# Mutating a minibinder against a Microbacteriaceae DUF2087 protein

The target is a DUF2087 domain-containing protein from Microbacteriaceae. Its site combines a helical face rich in lysine and arginine with neighbouring loops and short strands, which offer exposed backbone, acidic side chains and a phenylalanine. The binder is a helical minibinder of 73 residues.

Target sequence: MENTHDTGDWRPLLAALANDDARSIYAQIVLGASPSLEPSKQATKRTGKALRLLLRAKLVVEEDGVFEAPADALLRALEAGAPARKTGVDRFLNDGRIVQYPAQPAEREELLRWVAGQTLADGETLDERDMTERLRRFHEDPAGLRRYLVDFALIERTRSGSEYRRATDARRSSPEDDSAI

Starting binder sequence: SELEDLFLERLSEILQKSKNPRVKVLVNLMAAQPDRALEAVREKGAAEVMEGFSEEDRRAVEEILRIYRRIRQ

A model of the two together, with the target as the first chain:
Amino acid sequence: MENTHDTGDWRPLLAALANDDARSIYAQIVLGASPSLEPSKQATKRTGKALRLLLRAKLVVEEDGVFEAPADALLRALEAGAPARKTGVDRFLNDGRIVQYPAQPAEREELLRWVAGQTLADGETLDERDMTERLRRFHEDPAGLRRYLVDFALIERTRSGSEYRRATDARRSSPEDDSAI
Amino acid sequence: SELEDLFLERLSEILQKSKNPRVKVLVNLMAAQPDRALEAVREKGAAEVMEGFSEEDRRAVEEILRIYRRIRQ
Repeated sequence: MENTHDTGDWRPLLAALANDDARSIYAQIVLGASPSLEPSKQATKRTGKALRLLLRAKLVVEEDGVFEAPADALLRALEAGAPARKTGVDRFLNDGRIVQYPAQPAEREELLRWVAGQTLADGETLDERDMTERLRRFHEDPAGLRRYLVDFALIERTRSGSEYRRATDARRSSPEDDSAI
Repeated sequence: SELEDLFLERLSEILQKSKNPRVKVLVNLMAAQPDRALEAVREKGAAEVMEGFSEEDRRAVEEILRIYRRIRQ
């Protein structure tokens, strides 16, 4: 009945910032200003709603009646959204970047599966430019990383050939499976 | 509810009349998290929370808090 996915905490942040009032108020708080709106019932209601959205998303915190924007709120949301995986992947990373691809295929697949989960949400589609840009955070050669993800069947090219999406848990492509001519 | 409309109306009236920046901070807190505003008054006392408020602003804030307590019922 209930489907639970570990999609992380970034979705509430984006939802809050998609609201024009909340985005404006967030910017004022980031710059150290108090939220400033016209003194009307409508503006007061909009301010309250915007602040509640920001608080719920944890983009803003309240202390002694003062609203502050923690400097690391976005980083914490990104870290919380990482897919669950076994210990050991971190030994292949330095500050979130791949130091060296593991030589053992099982370890390499685990690392690449983690990268796919960090790069594409289920059902999301990206063109090659956007995909390559996101992968650049993990390796200096993002095109090579993208090829690895395709070779391990962790992402797949759409029917049009111009976009990428997360692969289903169906069969992986391997060099052995590509022995046709 | 009708009490929620009155709550917002009283908040906006204070914003229009008051020139005290600390009043604006409290009004924003009440608009966003009125339960936290009640808690702050309970923990610190009204005198500390409203330090430097005019008598008019203090009475208005106390009225708003009374309205909010009824909304919670």

Every structure and outcome here is computed, and none rests on a binding measurement. Each trial mutates the incumbent, the best design so far, and is compared with it.

## Trial 1: L11E and V25F

Binder Leu11, in helix 1, rests on target Thr44, while Val25, in helix 2, lies against target Gly65 and Val66. With glutamate and phenylalanine in their places, the modelled interaction gets weaker, and the starting design stays. The variant cannot be placed reliably on the target, so the new charge and the added bulk remain equally plausible causes.

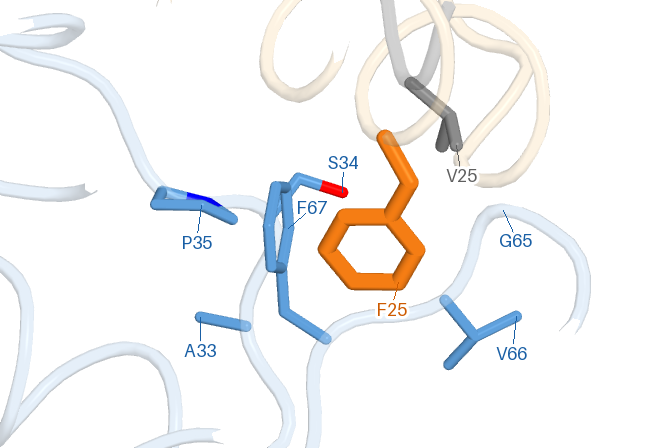
V25F near target Ser34, Gly65, Val66 and Phe67, with the old side chain in gray, the new one in orange and target residues in blue. Only one of the repeated predictions is pictured each time, with dashes for its possible hydrogen bonds; only those that persist from model to model count as bonds in the text.

## Trial 2: V25S

Binder Val25, against target Gly65 and Val66, now becomes a small, polar serine. Predicted affinity rises, and V25S is carried forward. Ser25 hydrogen-bonds to the backbone of target Gly65, and binder Ser12 gains a hydrogen bond to the backbone of target Ser40. Glycine leaves its backbone accessible, so a hydroxyl probably makes better use of this spot than valine's methyl groups do.

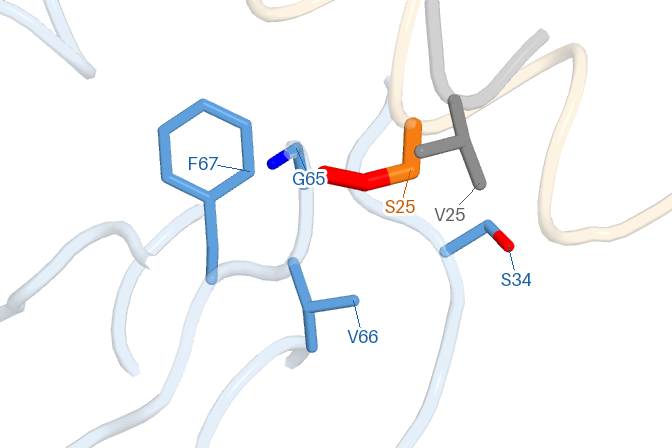
V25S with target Ser34, Gly65, Val66 and Phe67.

## Trial 3: D5R and L8H

In binder helix 1, Asp5 only grazes target Lys41, whereas Leu8 lies against Lys41 and Lys45. Arginine and histidine at these positions leave predicted affinity about level, and neither is kept.

Arg5 finds no lasting partner. His8 still touches target Lys45 and makes a backbone hydrogen bond with Thr44, and binder Leu29 meets target Gly65. However, binder Ser25 loses its hydrogen bond, and Ser12 and Asn28 lose their packing against target Ser40 and Leu51. The gains and losses may cancel.

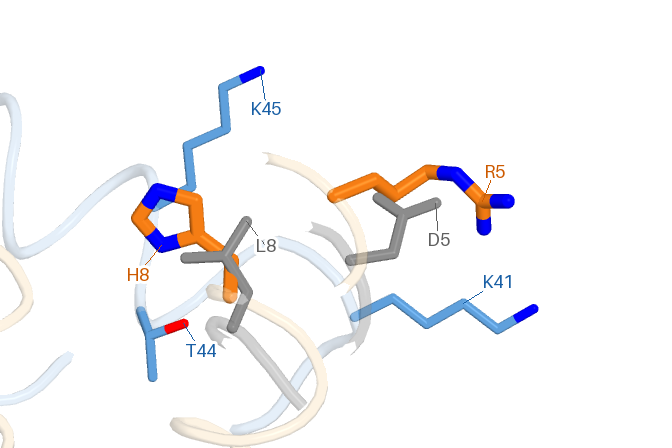
L8H and D5R with target Lys41, Thr44 and Lys45.

## Trial 4: L8K and R36L

Lysine replaces binder Leu8, which touches target Lys41 and Lys45, and leucine replaces Arg36, which forms a salt bridge from helix 3 to target Glu62. The pair is predicted to destabilize the complex severely and is dropped. No dependable binding geometry emerges. Placing a positive charge among lysines and removing a salt bridge could each be costly, but this trial cannot separate them.

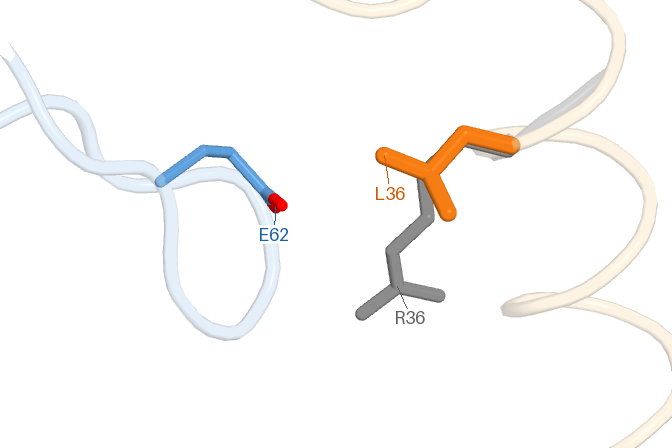
R36L beside target Glu62, with the variant laid onto the incumbent's pose.

## Trial 5: N28L

Binder Asn28, in helix 2, hydrogen-bonds to the backbone of target Pro35 and touches Leu51. When it becomes leucine, predicted affinity falls sharply, so asparagine stays. The variant's position on the target is uncertain. Leucine is similar in size but has no amide, which suggests that the polar link to the target loop matters more than extra hydrophobic surface.

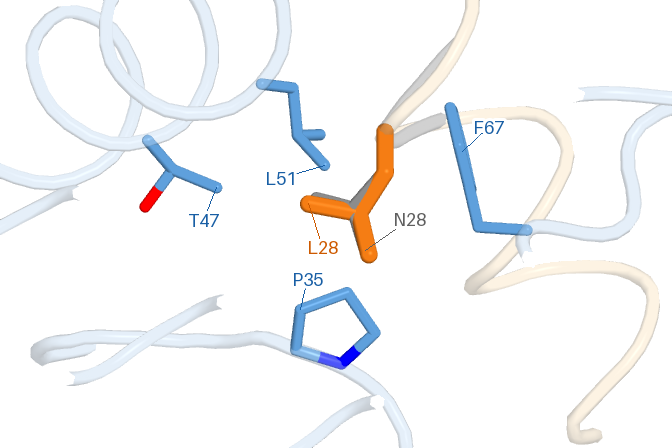
N28L overlaid on the incumbent's pose, with target Pro35, Thr47, Leu51 and Phe67.

## Trial 6: S12E

Binder Ser12, in helix 1, sits against target Ser40 and hydrogen-bonds to its backbone. Glutamate here leaves the modelled interaction essentially unchanged, and the incumbent stands. Glu12 bonds instead to both the side chain and the backbone of target Thr44. This may offset the packing that binder Leu8, Gln16 and Leu29 lose with target Lys41, Pro39 and Phe67, respectively.

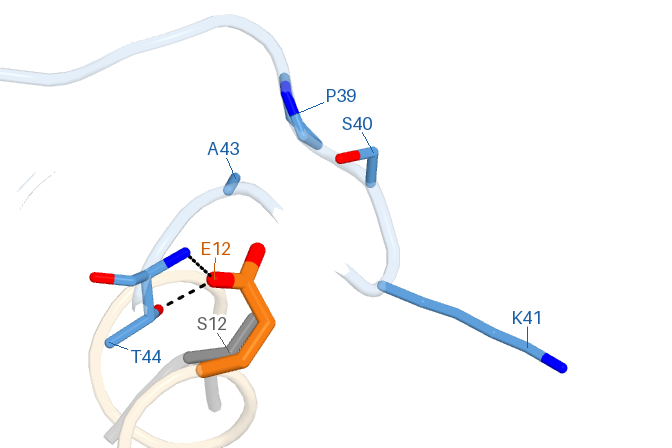
S12E with target Pro39, Ser40, Lys41 and Thr44.

## Trial 7: S25L

Leucine takes the place of binder Ser25, the hydrogen-bond partner of the target Gly65 backbone. The modelled interaction gets weaker, and serine is retained. Leu25 only skims target Ser34, Gly65 and Val66. Binder Ser12 also loses its bond to target Ser40, while Asn28 and Leu29 come away from target Leu51 and Phe67. Leucine apparently gives up a polar contact without fitting snugly enough to compensate.

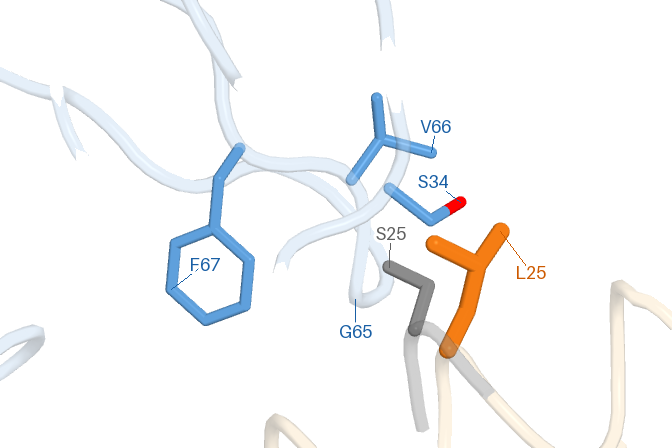
S25L with target Ser34, Gly65, Val66 and Phe67.

## Trial 8: S12I

Binder Ser12, nestled against target Ser40 and bonded to its backbone, becomes isoleucine. Predicted affinity falls steeply, and the mutation is discarded. There is no trustworthy arrangement of the complex to inspect. One possibility is that isoleucine, which branches next to the backbone, crowds the target loop, whereas the longer but flexible glutamate can turn aside.

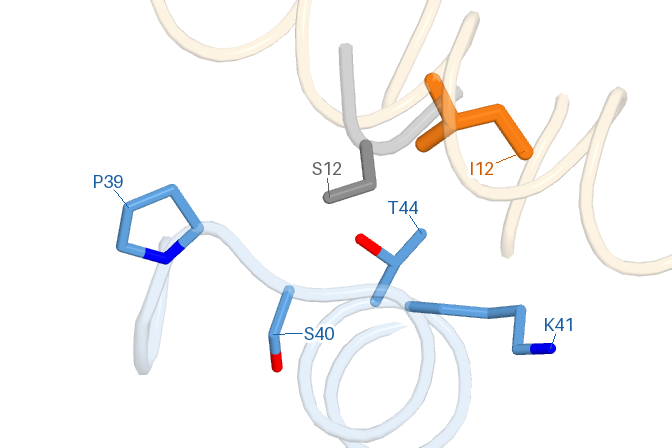
S12I placed on the incumbent's pose, with target Pro39, Ser40, Lys41 and Thr44.

## Trial 9: L11I

Binder Leu11, resting on target Thr44, is exchanged for its isomer. The change is predicted to destabilize the complex and is not kept. Ile11 still touches Thr44, and binder Asp5 even gains packing and a salt bridge with target Lys41. The contacts do not explain this result.

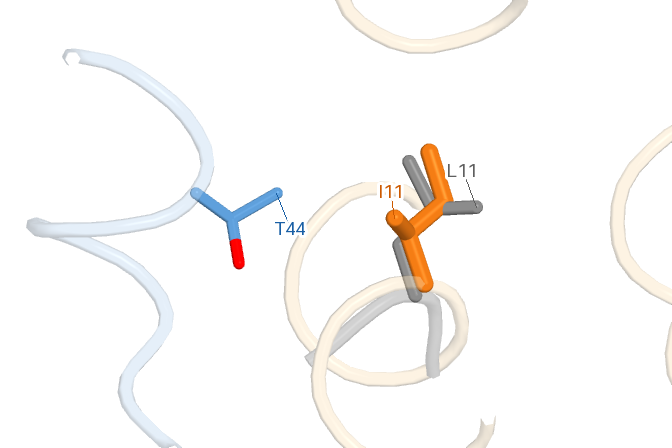
L11I beside target Thr44.

## Trial 10: K24R

Binder Lys24, in helix 2, brushes target Ser34, and arginine preserves its charge. Predicted affinity holds roughly steady, so lysine remains. Arg24 makes a similarly faint contact with target Ser36. Neither side chain seems engaged enough for the difference to matter.

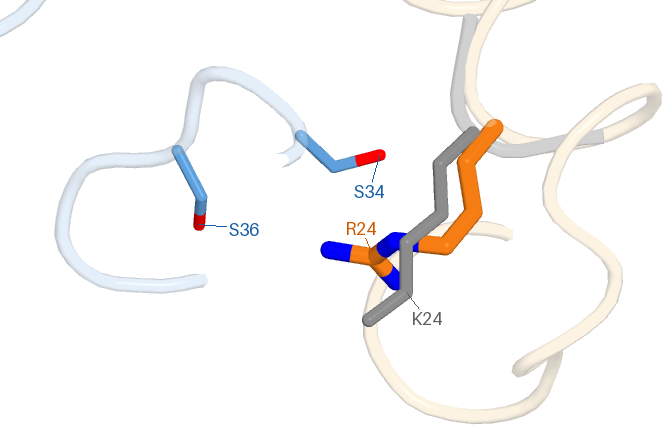
K24R with target Ser34 and Ser36.

## Trial 11: L8Y and S25Y

Tyrosine replaces both binder Leu8, which lies against target Lys41 and Lys45, and Ser25, which bonds to the target Gly65 backbone. The modelled interaction gets stronger, and the double mutant becomes the incumbent.

Tyr8 keeps both lysine contacts and adds target Thr44. Tyr25 spreads over target Glu62, Gly65, Val66 and Phe67 and hydrogen-bonds to Glu62. Binder Asn28 also reaches Phe67, although the salt bridge from binder Lys44 to target Asp64 is lost. Broad ring surfaces and a well-placed hydroxyl probably account for the gain, but neither mutation can be credited alone.

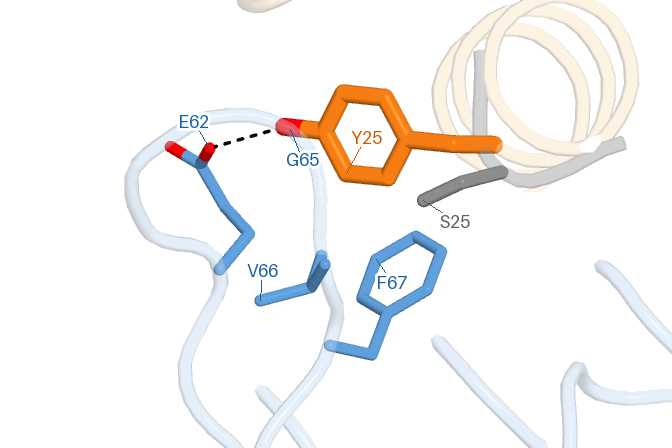
S25Y with target Glu62, Gly65, Val66 and Phe67.

## Trial 12: L11S

Binder Leu11, still against target Thr44, is shortened to serine. This is predicted to stabilize the complex, and L11S joins the incumbent. Ser11 hardly reaches Thr44, and no new contact accounts for the gain. Since isoleucine fares worse than leucine, less bulk here may let helix 1 settle more comfortably, though isoleucine was tried without the tyrosines.

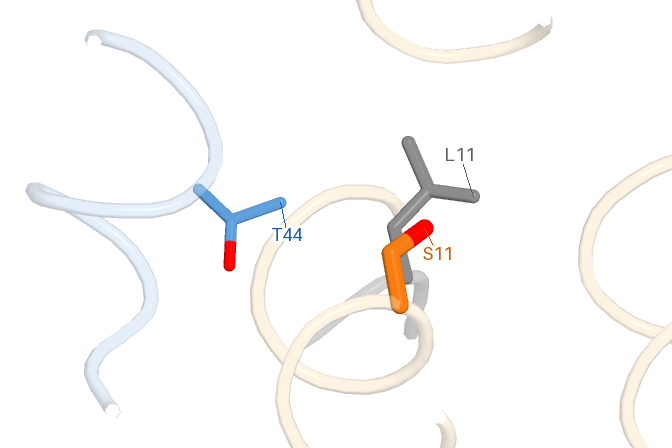
L11S beside target Thr44.

## Trial 13: A40L

Binder Ala40, in helix 3, has no persistent contact with the target. Enlarging it to leucine makes little difference to predicted affinity, and alanine stays. Leu40 also finds no partner, probably because it lies outside the interface. Binder Arg36 loses its packing against target Glu62 at no evident cost.

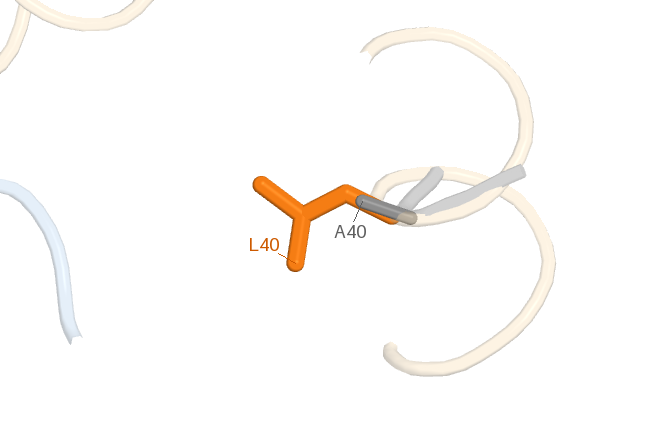
A40L, with no target residue near enough to be drawn.

## Trial 14: L29F

Binder Leu29, in helix 2, leans on target Phe67. With phenylalanine in its place, the modelled interaction gets much weaker, and the incumbent holds.

Phe29 lies on target Glu62 and Gly65 instead. Binder Tyr25 loses both its hydrogen bond and its packing with Glu62, and Asn28 loses target Phe67. The larger ring seems to compete for the surface that Tyr25 occupies, and the restored salt bridge from binder Lys44 to target Asp64 does not make up for it.

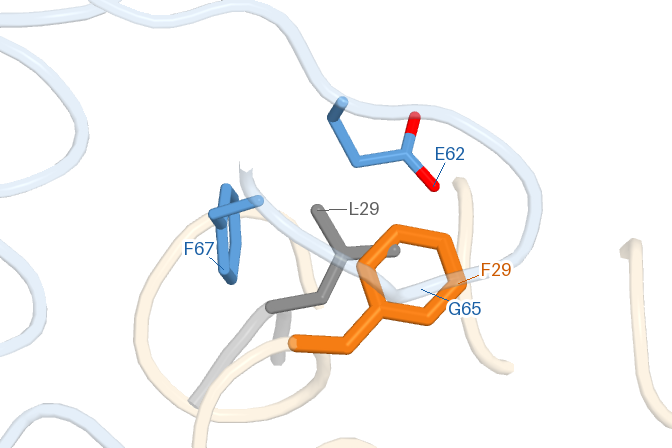
L29F with target Glu62, Gly65 and Phe67.

## Trial 15: Y25W and A31Y

Binder Tyr25, which bonds to target Glu62 and covers Gly65 through Phe67, becomes tryptophan. Ala31, in light contact with target Thr44, Gly48 and Arg52 from helix 2, becomes tyrosine. Predicted affinity falls far below the incumbent's, and both are rejected. The variant has no well-defined placement. Tryptophan lacks the tyrosine hydroxyl, and a ring at position 31 may collide with the target helix, so either could be responsible.

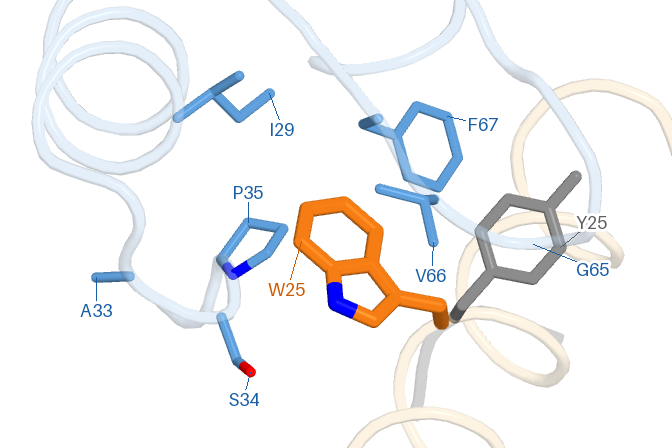
Y25W with target Ser34, Pro35, Gly65, Val66 and Phe67.

## Trial 16: S12A

Alanine removes the hydroxyl from binder Ser12, which touches target Ser40 and bonds to its backbone. The predicted stability of the complex is about the same, and serine stays. Ala12 keeps the packing without the hydrogen bond. Together with the glutamate and isoleucine results, this suggests that fit matters more here than that particular bond.

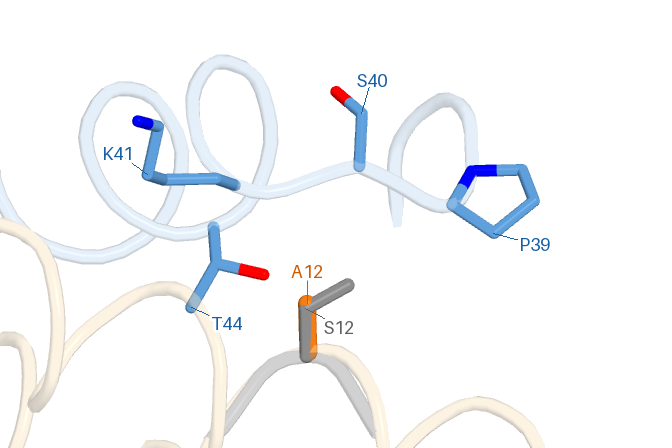
S12A with target Pro39, Ser40, Lys41 and Thr44.

## Trial 17: D5L and A31S

Leucine replaces binder Asp5, which grazes target Lys41, and serine replaces Ala31, just within reach of target Thr44, Gly48 and Arg52. Together they are predicted to destabilize the complex greatly, and neither is adopted. No reliable structure is available to show why. A hydroxyl may fit poorly so near the target helix, or losing a negative charge near Lys41 may hurt, although trial 3 removes that charge without a net penalty.

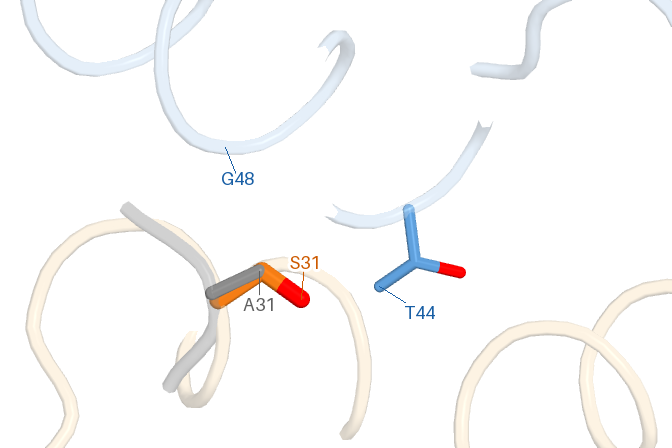
A31S with target Thr44 and Gly48.

## The final design

The best design is the incumbent from trial 12, which differs from the start by L8Y, L11S and V25Y, the last by way of serine. Its predicted affinity is far higher than that of the start, and its interface is modelled with confidence.

Final binder sequence: SELEDLFYERSSEILQKSKNPRVKYLVNLMAAQPDRALEAVREKGAAEVMEGFSEEDRRAVEEILRIYRRIRQ

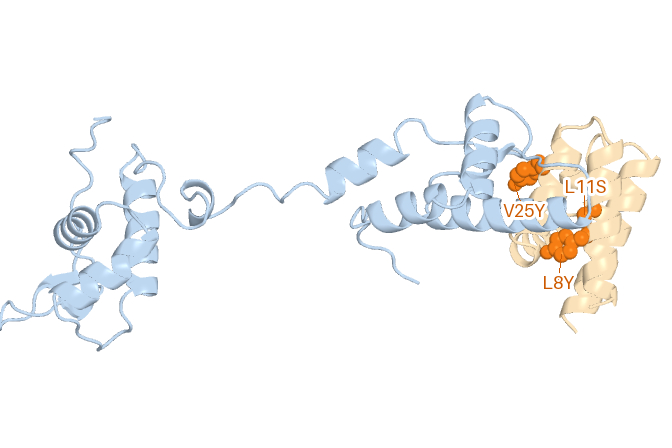
The whole final complex, with the target in pale blue, the binder in pale orange and the side chains that differ from the start as orange spheres.

## What this target wants from a binder

On binder helix 1, the predictions favor tyrosine at position 8, lying across target Lys41, Thr44 and Lys45, though its benefit is seen only together with Tyr25. Position 11 does best with a small serine. Position 12 accepts serine, alanine or glutamate near target Ser40, and Gln16 adds contact with target Pro39.

On helix 2, they favor side chains that combine packing with hydrogen bonding: Tyr25 reaching target Glu62, and Asn28 reaching the target Pro35 backbone. Binder Leu29 fits against target Phe67, while the small Ala31 and Ala32 face the target helix around Gly48. Further along, binder Gln33 touches target Leu55, and Arg36 pairs with target Glu62.

The predictions argue against isoleucine at binder position 11 or 12, leucine at 25 or 28, and phenylalanine at 29. They also disfavor L11E with V25F, L8K with R36L, Y25W with A31Y, and D5L with A31S, although these are judged only as pairs. Overall, the modelled interface rewards close fit and well-placed polar groups more than hydrophobic bulk alone.